Q: A tryptophan on a strand stands out at this site on the DUF695 domain-containing protein from Curvibacter sp. PAE-UM. Here are the sequences.

Target: MATLVSAAAATEYPEGKQKWLVLERQGAKLPEIVTVLATLPAPEVRARFPVLLQVLWGYAPLANGLPTEEEIARGRDLYANLDRIFGQGGIYAMSRTGAGGRTMYYYVANPGSHAEALRQYFDSLPPTSVKVTKHSDPEWNSIRDVLNGVN

Starting minibinder: MSEEKKGEKVLALIDEEKNTIILAGLKIPLKLPPDEWPKQILHYLSKMSDKEIEELRKKIEEKLKEQQ

Folding the sequences together gives this model.
């Protein structure tokens, strides 16, 4: 009884039940919009997802640096495919959009387990439209720093 | 009016569980997935005056403090 309840609480991050902030970065030459989890997940959740993958998507911008309607549709497809690929193995935590680019922040437990699916998906896209970087961030500092900078 | 600290200015609070976007104290149903939230937020903000936007920002900041 207790083990079943504890395992369910410990193993699942309740996606679809989170609060988010939409922010505008001040001082930027062009508008930059950030969508970010309003609070960090619990420490035990963060510990399970210590690797930050940044998916950088280049889009054709409007004069103000934000995406056209056509590019927004492509961004929706990108989000849907990444969500499917990472599944329960990753947490979508933040995105930054502006100046012809969007960076999507996923914290994953094991980046190697997604590598082939990511490669296959990205190979289906126009060349050089998406890039991925990876680094360890077990404290979720990339998110924490954004939240600490909220006015 | 006055110069404020450089940083992140809050435009909206999104509550997925309640399926709402909070702008200017209004609850507005979410209609798009997360990657399109910036556009929806900017659409609603374009209908608001600068004063209304500033009041919204302060209200959201107060709500965030209540949750932290």
């Amino acid at each position: 009884m207790a083990t079943l309840v504890s395992a369910a609480a410990a193993t699942e991050y309740p996606e679809g039940k989170q609060k988010w902030l939409v922010l505008e970065r001040q001082g930027a030459k062009l508008p930059e919009i950030v969508t970010v989890l309003a609070t960090l997940p619990a420490p035990e959740v963060r510990a399970r997802f210590p690797v930050l993958l940044q998916v950088l998507w280049g889009y054709a911008p409007l004069a103000n640096g934000l995406p056209t309607e056509e590019e927004i549709a492509r961004g929706r497809d990108l989000y849907a495919n990444l969500d499917r690929i990472f599944g329960q193995g990753g947490i979508y935590a933040m995105s930054r959009t502006g100046a012809g680019g969007r960076t999507m922040y996923y914290y994953v437990a094991n980046p190697g387990s997604h590598a082939e699916a990511l490669r296959q998906y990205f190979d289906s896209l126009p060349p050089t439209s998406v890039k991925v970087t990876k680094h360890s961030d077990p404290e979720w500092n990339s998110i924490r720093d954004v939240l600490n900078g909220v006015n | 009016m006055s110069e404020e600290k450089k940083g992140e200015k809050v435009l909206a609070l999104i509550d997925e569980e309640k399926n709402t976007i909070i702008l200017a104290g209004l609850k507005i149903p979410l209609k798009l997935p997360p990657d399109e939230w910036p556009k929806q937020i900017l659409h609603y903000l374009s209908k608001m005056s600068d004063k209304e936007i500033e009041e919204l920002r302060k209200k959201i900041e107060e709500k965030l403090k209540e949750q932290q």

How do they meet?

A: That tryptophan is the target's W20. The binder's first strand pairs with the strand carrying it, while the binder's first helix lies against target I33, I72 and Y79. All structures and outcomes here come from computation, with nothing measured in a laboratory. Each design is compared with the reference, the best so far, and every change is in the binder.

Q: L42, in the first helix, only grazes target L66. What does L42E do?

A: Predicted binding is essentially unchanged, so the reference stays. The glutamate rests on target I33, hydrogen bonds to T97 and forms a salt bridge with R102. The cost of taking a charge out of water may offset these gains.

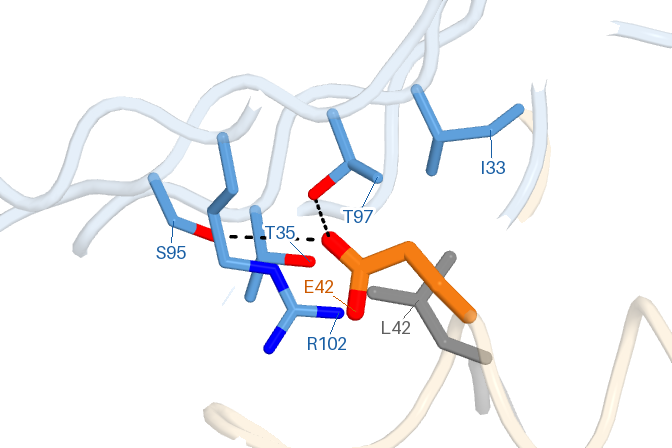
L42E near target I33, T97 and R102, with the old binder overlaid on the new pose, the old side chain gray, the new orange and target residues blue. In every panel, a dashed line is a polar contact in that particular model; a bond that most other predictions lack is treated as absent in the text.

Q: And L23N, in the binder's second strand, where the leucine has no lasting target contact?

A: The modelled interaction stays about the same. The asparagine also makes no lasting contact, which probably explains the tolerance.

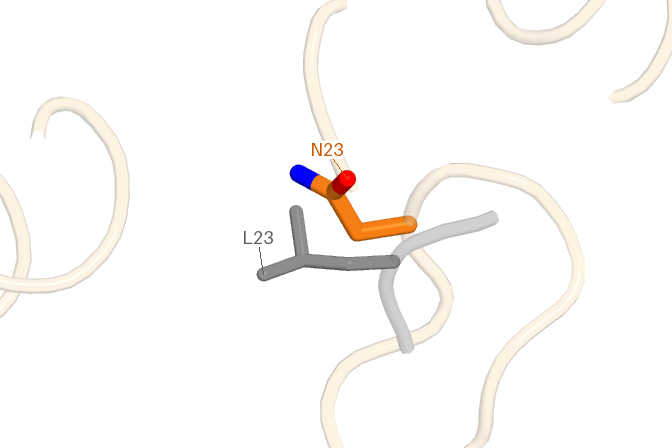
L23N, with no target residue close enough to draw.

Q: Binder E16, in a loop, lies against target G16 through Q18 and W20, hydrogen bonding to W20 and the Q18 backbone. Q67 has no regular partner. What about E16L with Q67E?

A: The pair is predicted to weaken binding, and no reliable pose emerges. Leucine's side chain cannot hydrogen bond, a plausible cause, though this design does not separate the changes.

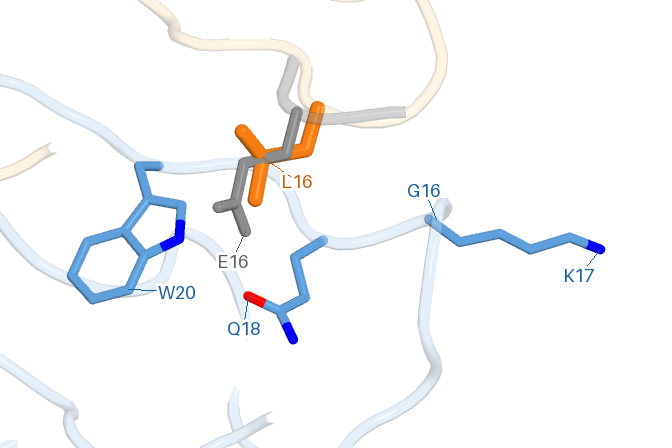
E16L beside target G16, K17, Q18 and W20.

Q: Y44, in the first helix, makes no consistent target contact. How does Y44E fare?

A: Predicted binding is improved, and this becomes the reference. The glutamate does not engage the target either, but binder L13 now meets target L21 and L42 meets I33, while binder E36 stops packing against R76. The effect seems indirect, perhaps a shift in how the helix sits.

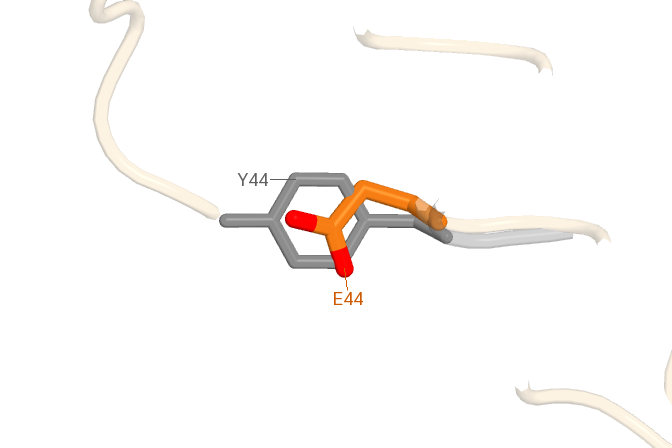
Y44E, with no target residue within drawing range.

Q: What if E16R replaces the glutamate bonded to target Q18 and W20?

A: It is expected to hurt. The binder's placement becomes uncertain. Arginine cannot accept hydrogen bonds as glutamate does, and its positive charge may sit poorly near target K17.

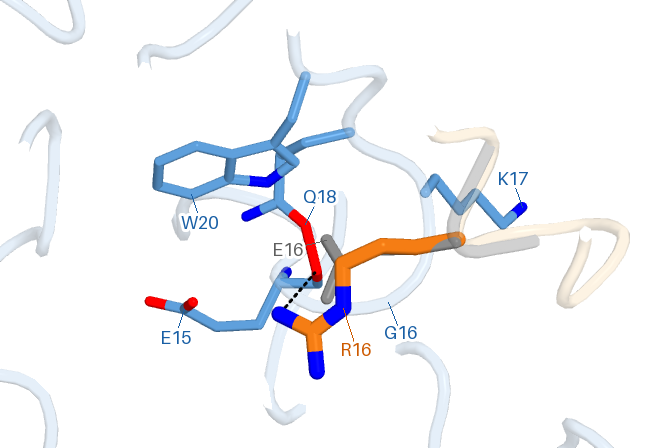
E16R among target E15 through Q18 and W20.

Q: Does E16D, keeping the charge at those same contacts, behave differently?

A: Predicted binding is much weaker, again without a dependable pose. Aspartate is one carbon shorter, so reach probably matters as well as charge.

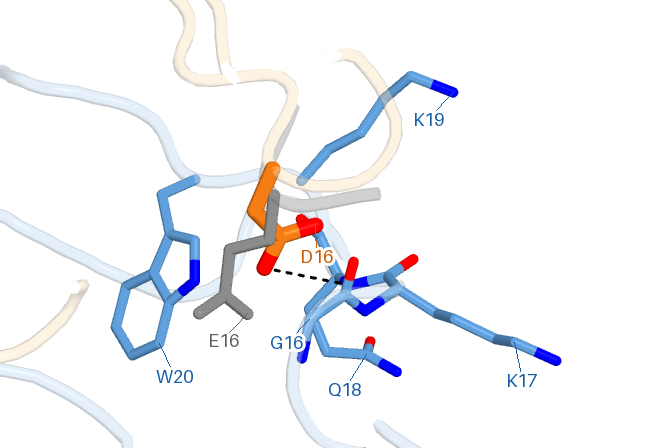
E16D facing target G16 through W20.

Q: Binder K9 pairs its backbone with target E24 and touches Q26 and N151. What of K9H with E16K, at the Q18 and W20 contact?

A: The modelled interaction gets far weaker, and no pose can be trusted. Reversing the charge at 16 is a likely contributor, but the histidine's share is unknown.

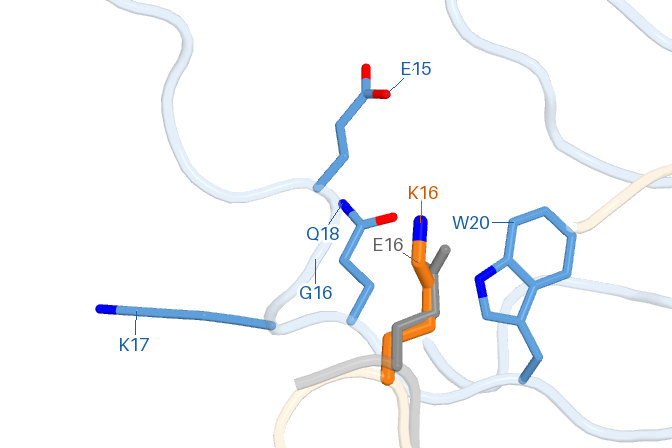
E16K next to target K17, Q18 and W20.

Q: In the first helix, P34 rests on target Y79, and W37 on W20 and T35. What happens with P34K and W37Y?

A: Predicted binding is about the same, and neither is kept. The lysine lies on target W20 and Y92, and the tyrosine holds W20 but not T35. Binder I14 loses its packing with W20, and E16 with G16, so gains and losses may cancel.

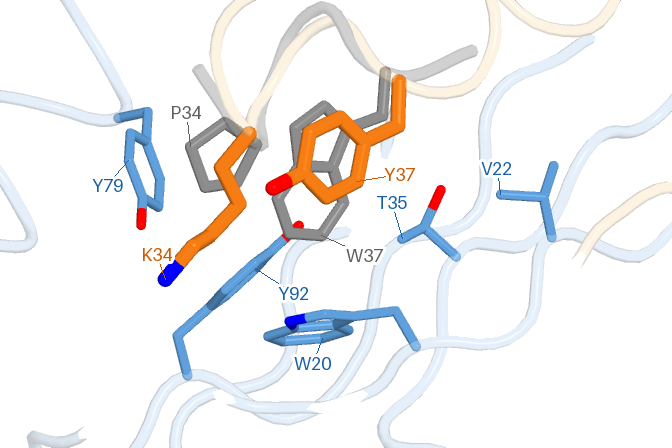
P34K and W37Y around target W20, T35, Y79 and Y92.

Q: How about E16L alone, in place of the glutamate bonded to target Q18 and W20?

A: Predicted binding is reduced, with no settled pose. The leucine therefore needs no second change to do harm, consistent with the loss of the side chain's hydrogen bonds.

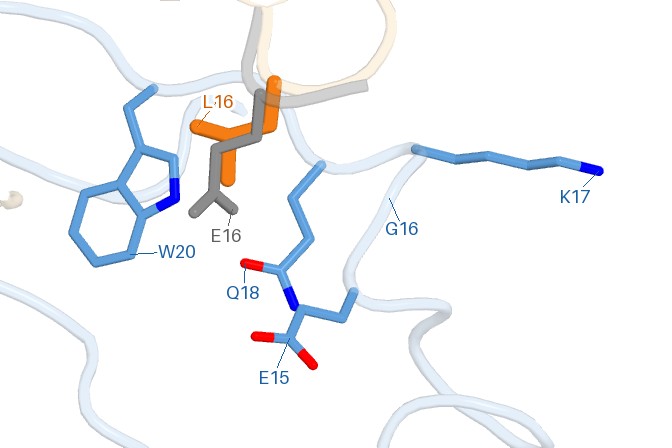
E16L opposite target E15 through Q18 and W20.

Q: K39, in the first helix, forms a salt bridge with target E69 and touches I72. What does K39Y do?

A: It is predicted to strengthen binding and joins Y44E in the reference. The tyrosine sits against target P67 and I72 and hydrogen bonds to R102. A ring covering nonpolar surface, with a polar tip, apparently outweighs the lost salt bridge.

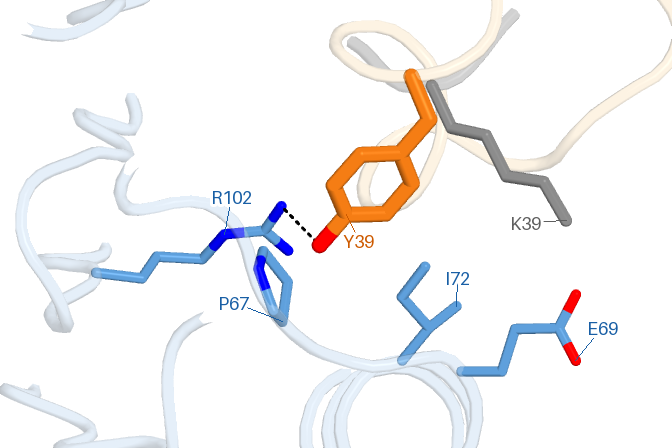
K39Y among target P67, E69, I72 and R102.

Q: In this reference, E16 still bonds to target Q18 and W20. What does E16D do here?

A: Predicted binding is weaker. Aspartate retains the backbone pairing with Q18 but loses the other hydrogen bonds and the packing, which supports the idea that it is too short.

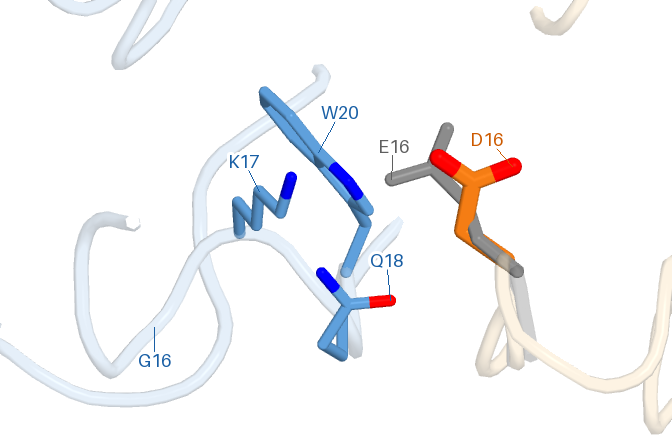
E16D alongside target G16, K17, Q18 and W20.

Q: Binder I14 pairs its backbone with target W20 and nestles against W20 and V22, while binder L23 has no regular partner. And I14V with L23N?

A: Together they are expected to hurt badly. Valine keeps the backbone bond but neither packing contact, and binder P34 leaves target Y79. L23N was neutral earlier, but the cause could be the valine or the combination.

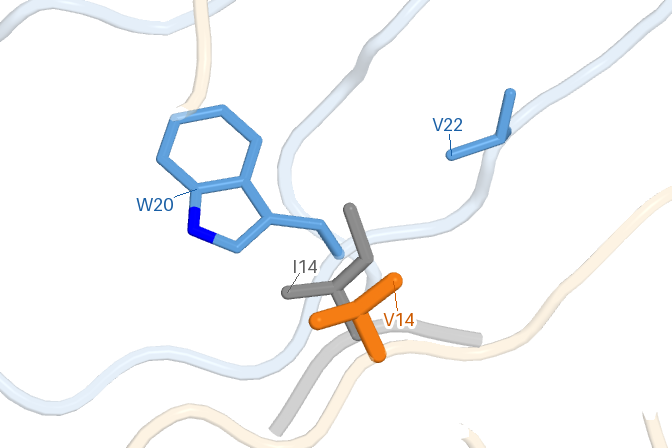
I14V by target W20 and V22.

Q: Binder L13 only brushes target W20, L21 and A38. What if L13Y accompanies E16L, at the Q18 and W20 contact?

A: The modelled interaction gets weaker. The tyrosine leans on target K19. The leucine touches Q18 and W20 and keeps the backbone pairing, but packing seems a poor substitute for glutamate's hydrogen bonds.

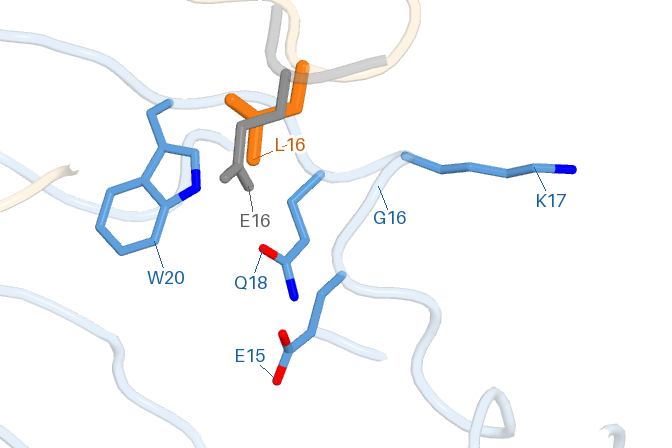
E16L against target K17, Q18 and W20.

Q: What about P34L, where the proline sits on target Y79?

A: Predicted binding is sharply reduced. Leucine touches target W20, Y79 and Y92, while binder I14 loses its packing on W20. That also happened in the neutral design containing P34K, so contacts alone do not explain the drop.

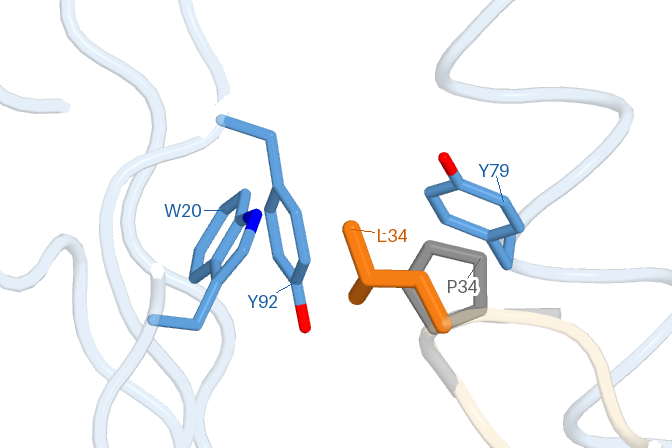
P34L amid target W20, Y79 and Y92.

Q: With binder I14 against target W20 and V22, and E17 against target K17, how do I14Q and E17R fare?

A: They are predicted to weaken binding greatly, leaving the pose unresolved. A polar amide on a nonpolar patch could be responsible, as could an arginine beside a lysine.

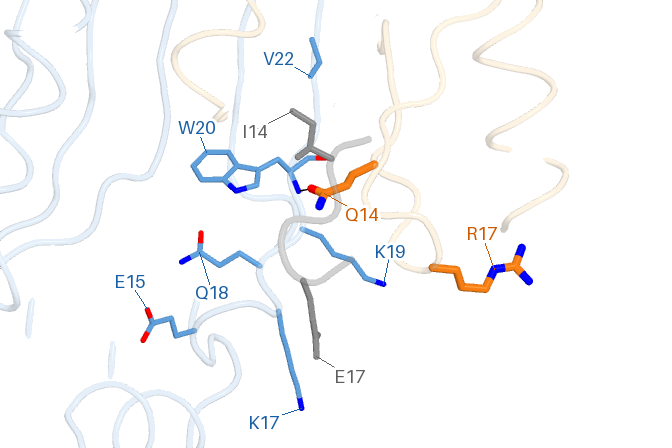
I14Q and E17R near target K17, W20 and V22.

Q: Neither binder A24, in a loop, nor L56, in the second helix, holds on to the target. What do A24P and L56F do?

A: The pair is expected to help, and both enter the reference. Neither new residue engages the target. Proline might stiffen the loop, or phenylalanine fill out the binder's core, but the contacts offer no explanation.

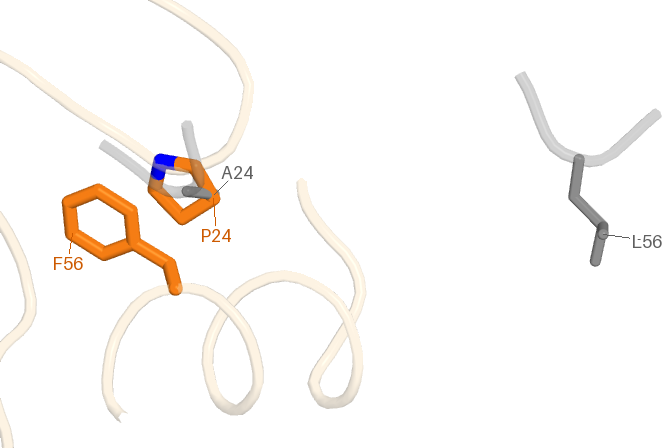
A24P and L56F, with no target residue near enough to show.

Q: Binder V10 lies on target L23, and W37 on W20 and T35. What about V10P with W37R?

A: Predicted binding is weaker. Proline touches target L23 and V150, but arginine scarcely reaches W20, and binder E8 loses a hydrogen bond to the R25 backbone. Proline may distort the strand, or the aromatic ring may be missed.

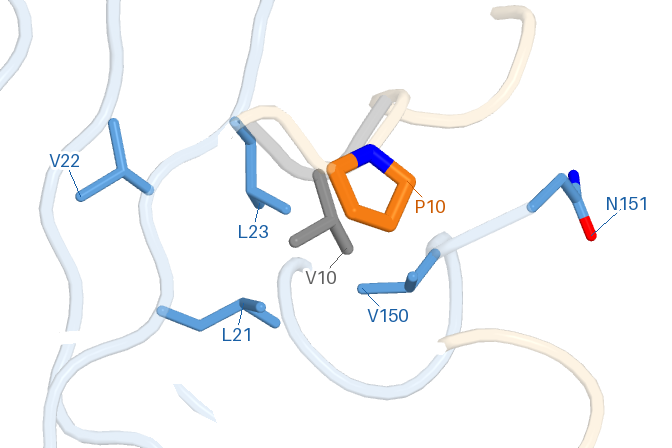
V10P near target L21, V22, L23 and V150.

Q: Binder I14 contacts target W20 and V22, and E61, in the second helix, touches N151. What happens with I14V and E61Q?

A: The modelled interaction gets stronger, and both are kept. This time valine retains the packing on W20 along with the backbone bond, though it misses V22. Glutamine still touches N151, and removing a negative charge near the target chain's end may help. Neither change can take sole credit, and the earlier result with I14V suggests that context matters.

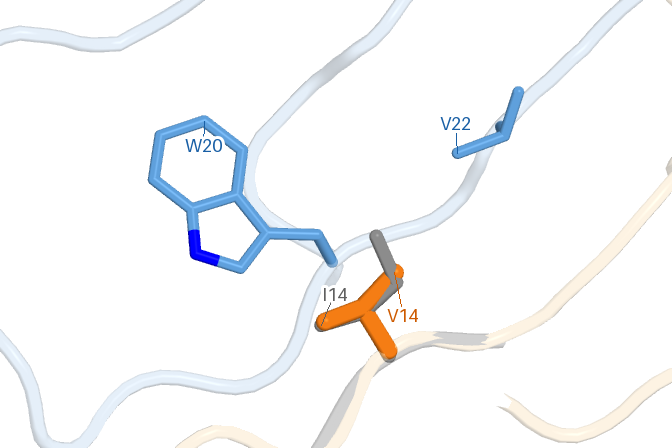
I14V beside target W20 and V22.

Q: Which design is best overall?

A: That last one, carrying I14V, A24P, K39Y, Y44E, L56F and E61Q. Its predicted binding is far stronger than the start's, and its interface is modelled with confidence.

Final binder: MSEEKKGEKVLALVDEEKNTIILPGLKIPLKLPPDEWPYQILHELSKMSDKEIEEFRKKIQEKLKEQQ

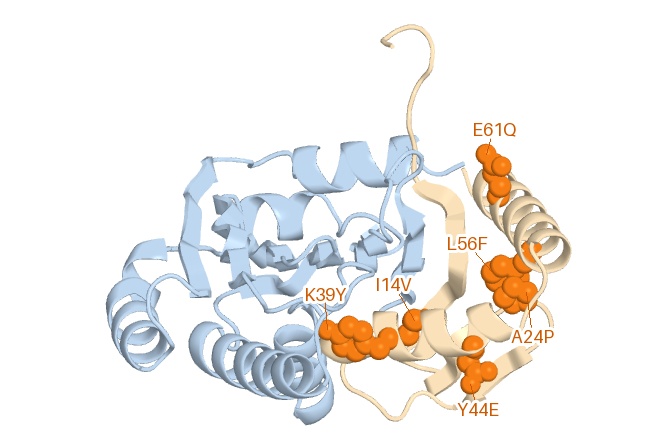
The final complex, target pale blue and binder pale orange, with side chains that differ from the start as orange spheres.

Q: So what does this target want from a binder?

A: The predictions favor a binder strand, spanning positions 7 to 16, that pairs with the target backbone from Q26 to Q18, with E8 forming salt bridges to target R25 and R96. Around target W20, they favor glutamate at binder 16, a branched nonpolar residue at 14 and an aromatic ring at 37. In the helix, they favor proline at 34 against target Y79 and tyrosine at 39 against P67, I72 and R102. Away from the interface, they favor glutamate at 44 and the pairing of P24 with F56.

They argue against shortening E16 or making it nonpolar or positive, and against leucine at 34, despite its extra contacts. Proline at 10, glutamine at 14 and arginine at 17 or 37 also look risky, although each appears only alongside another change.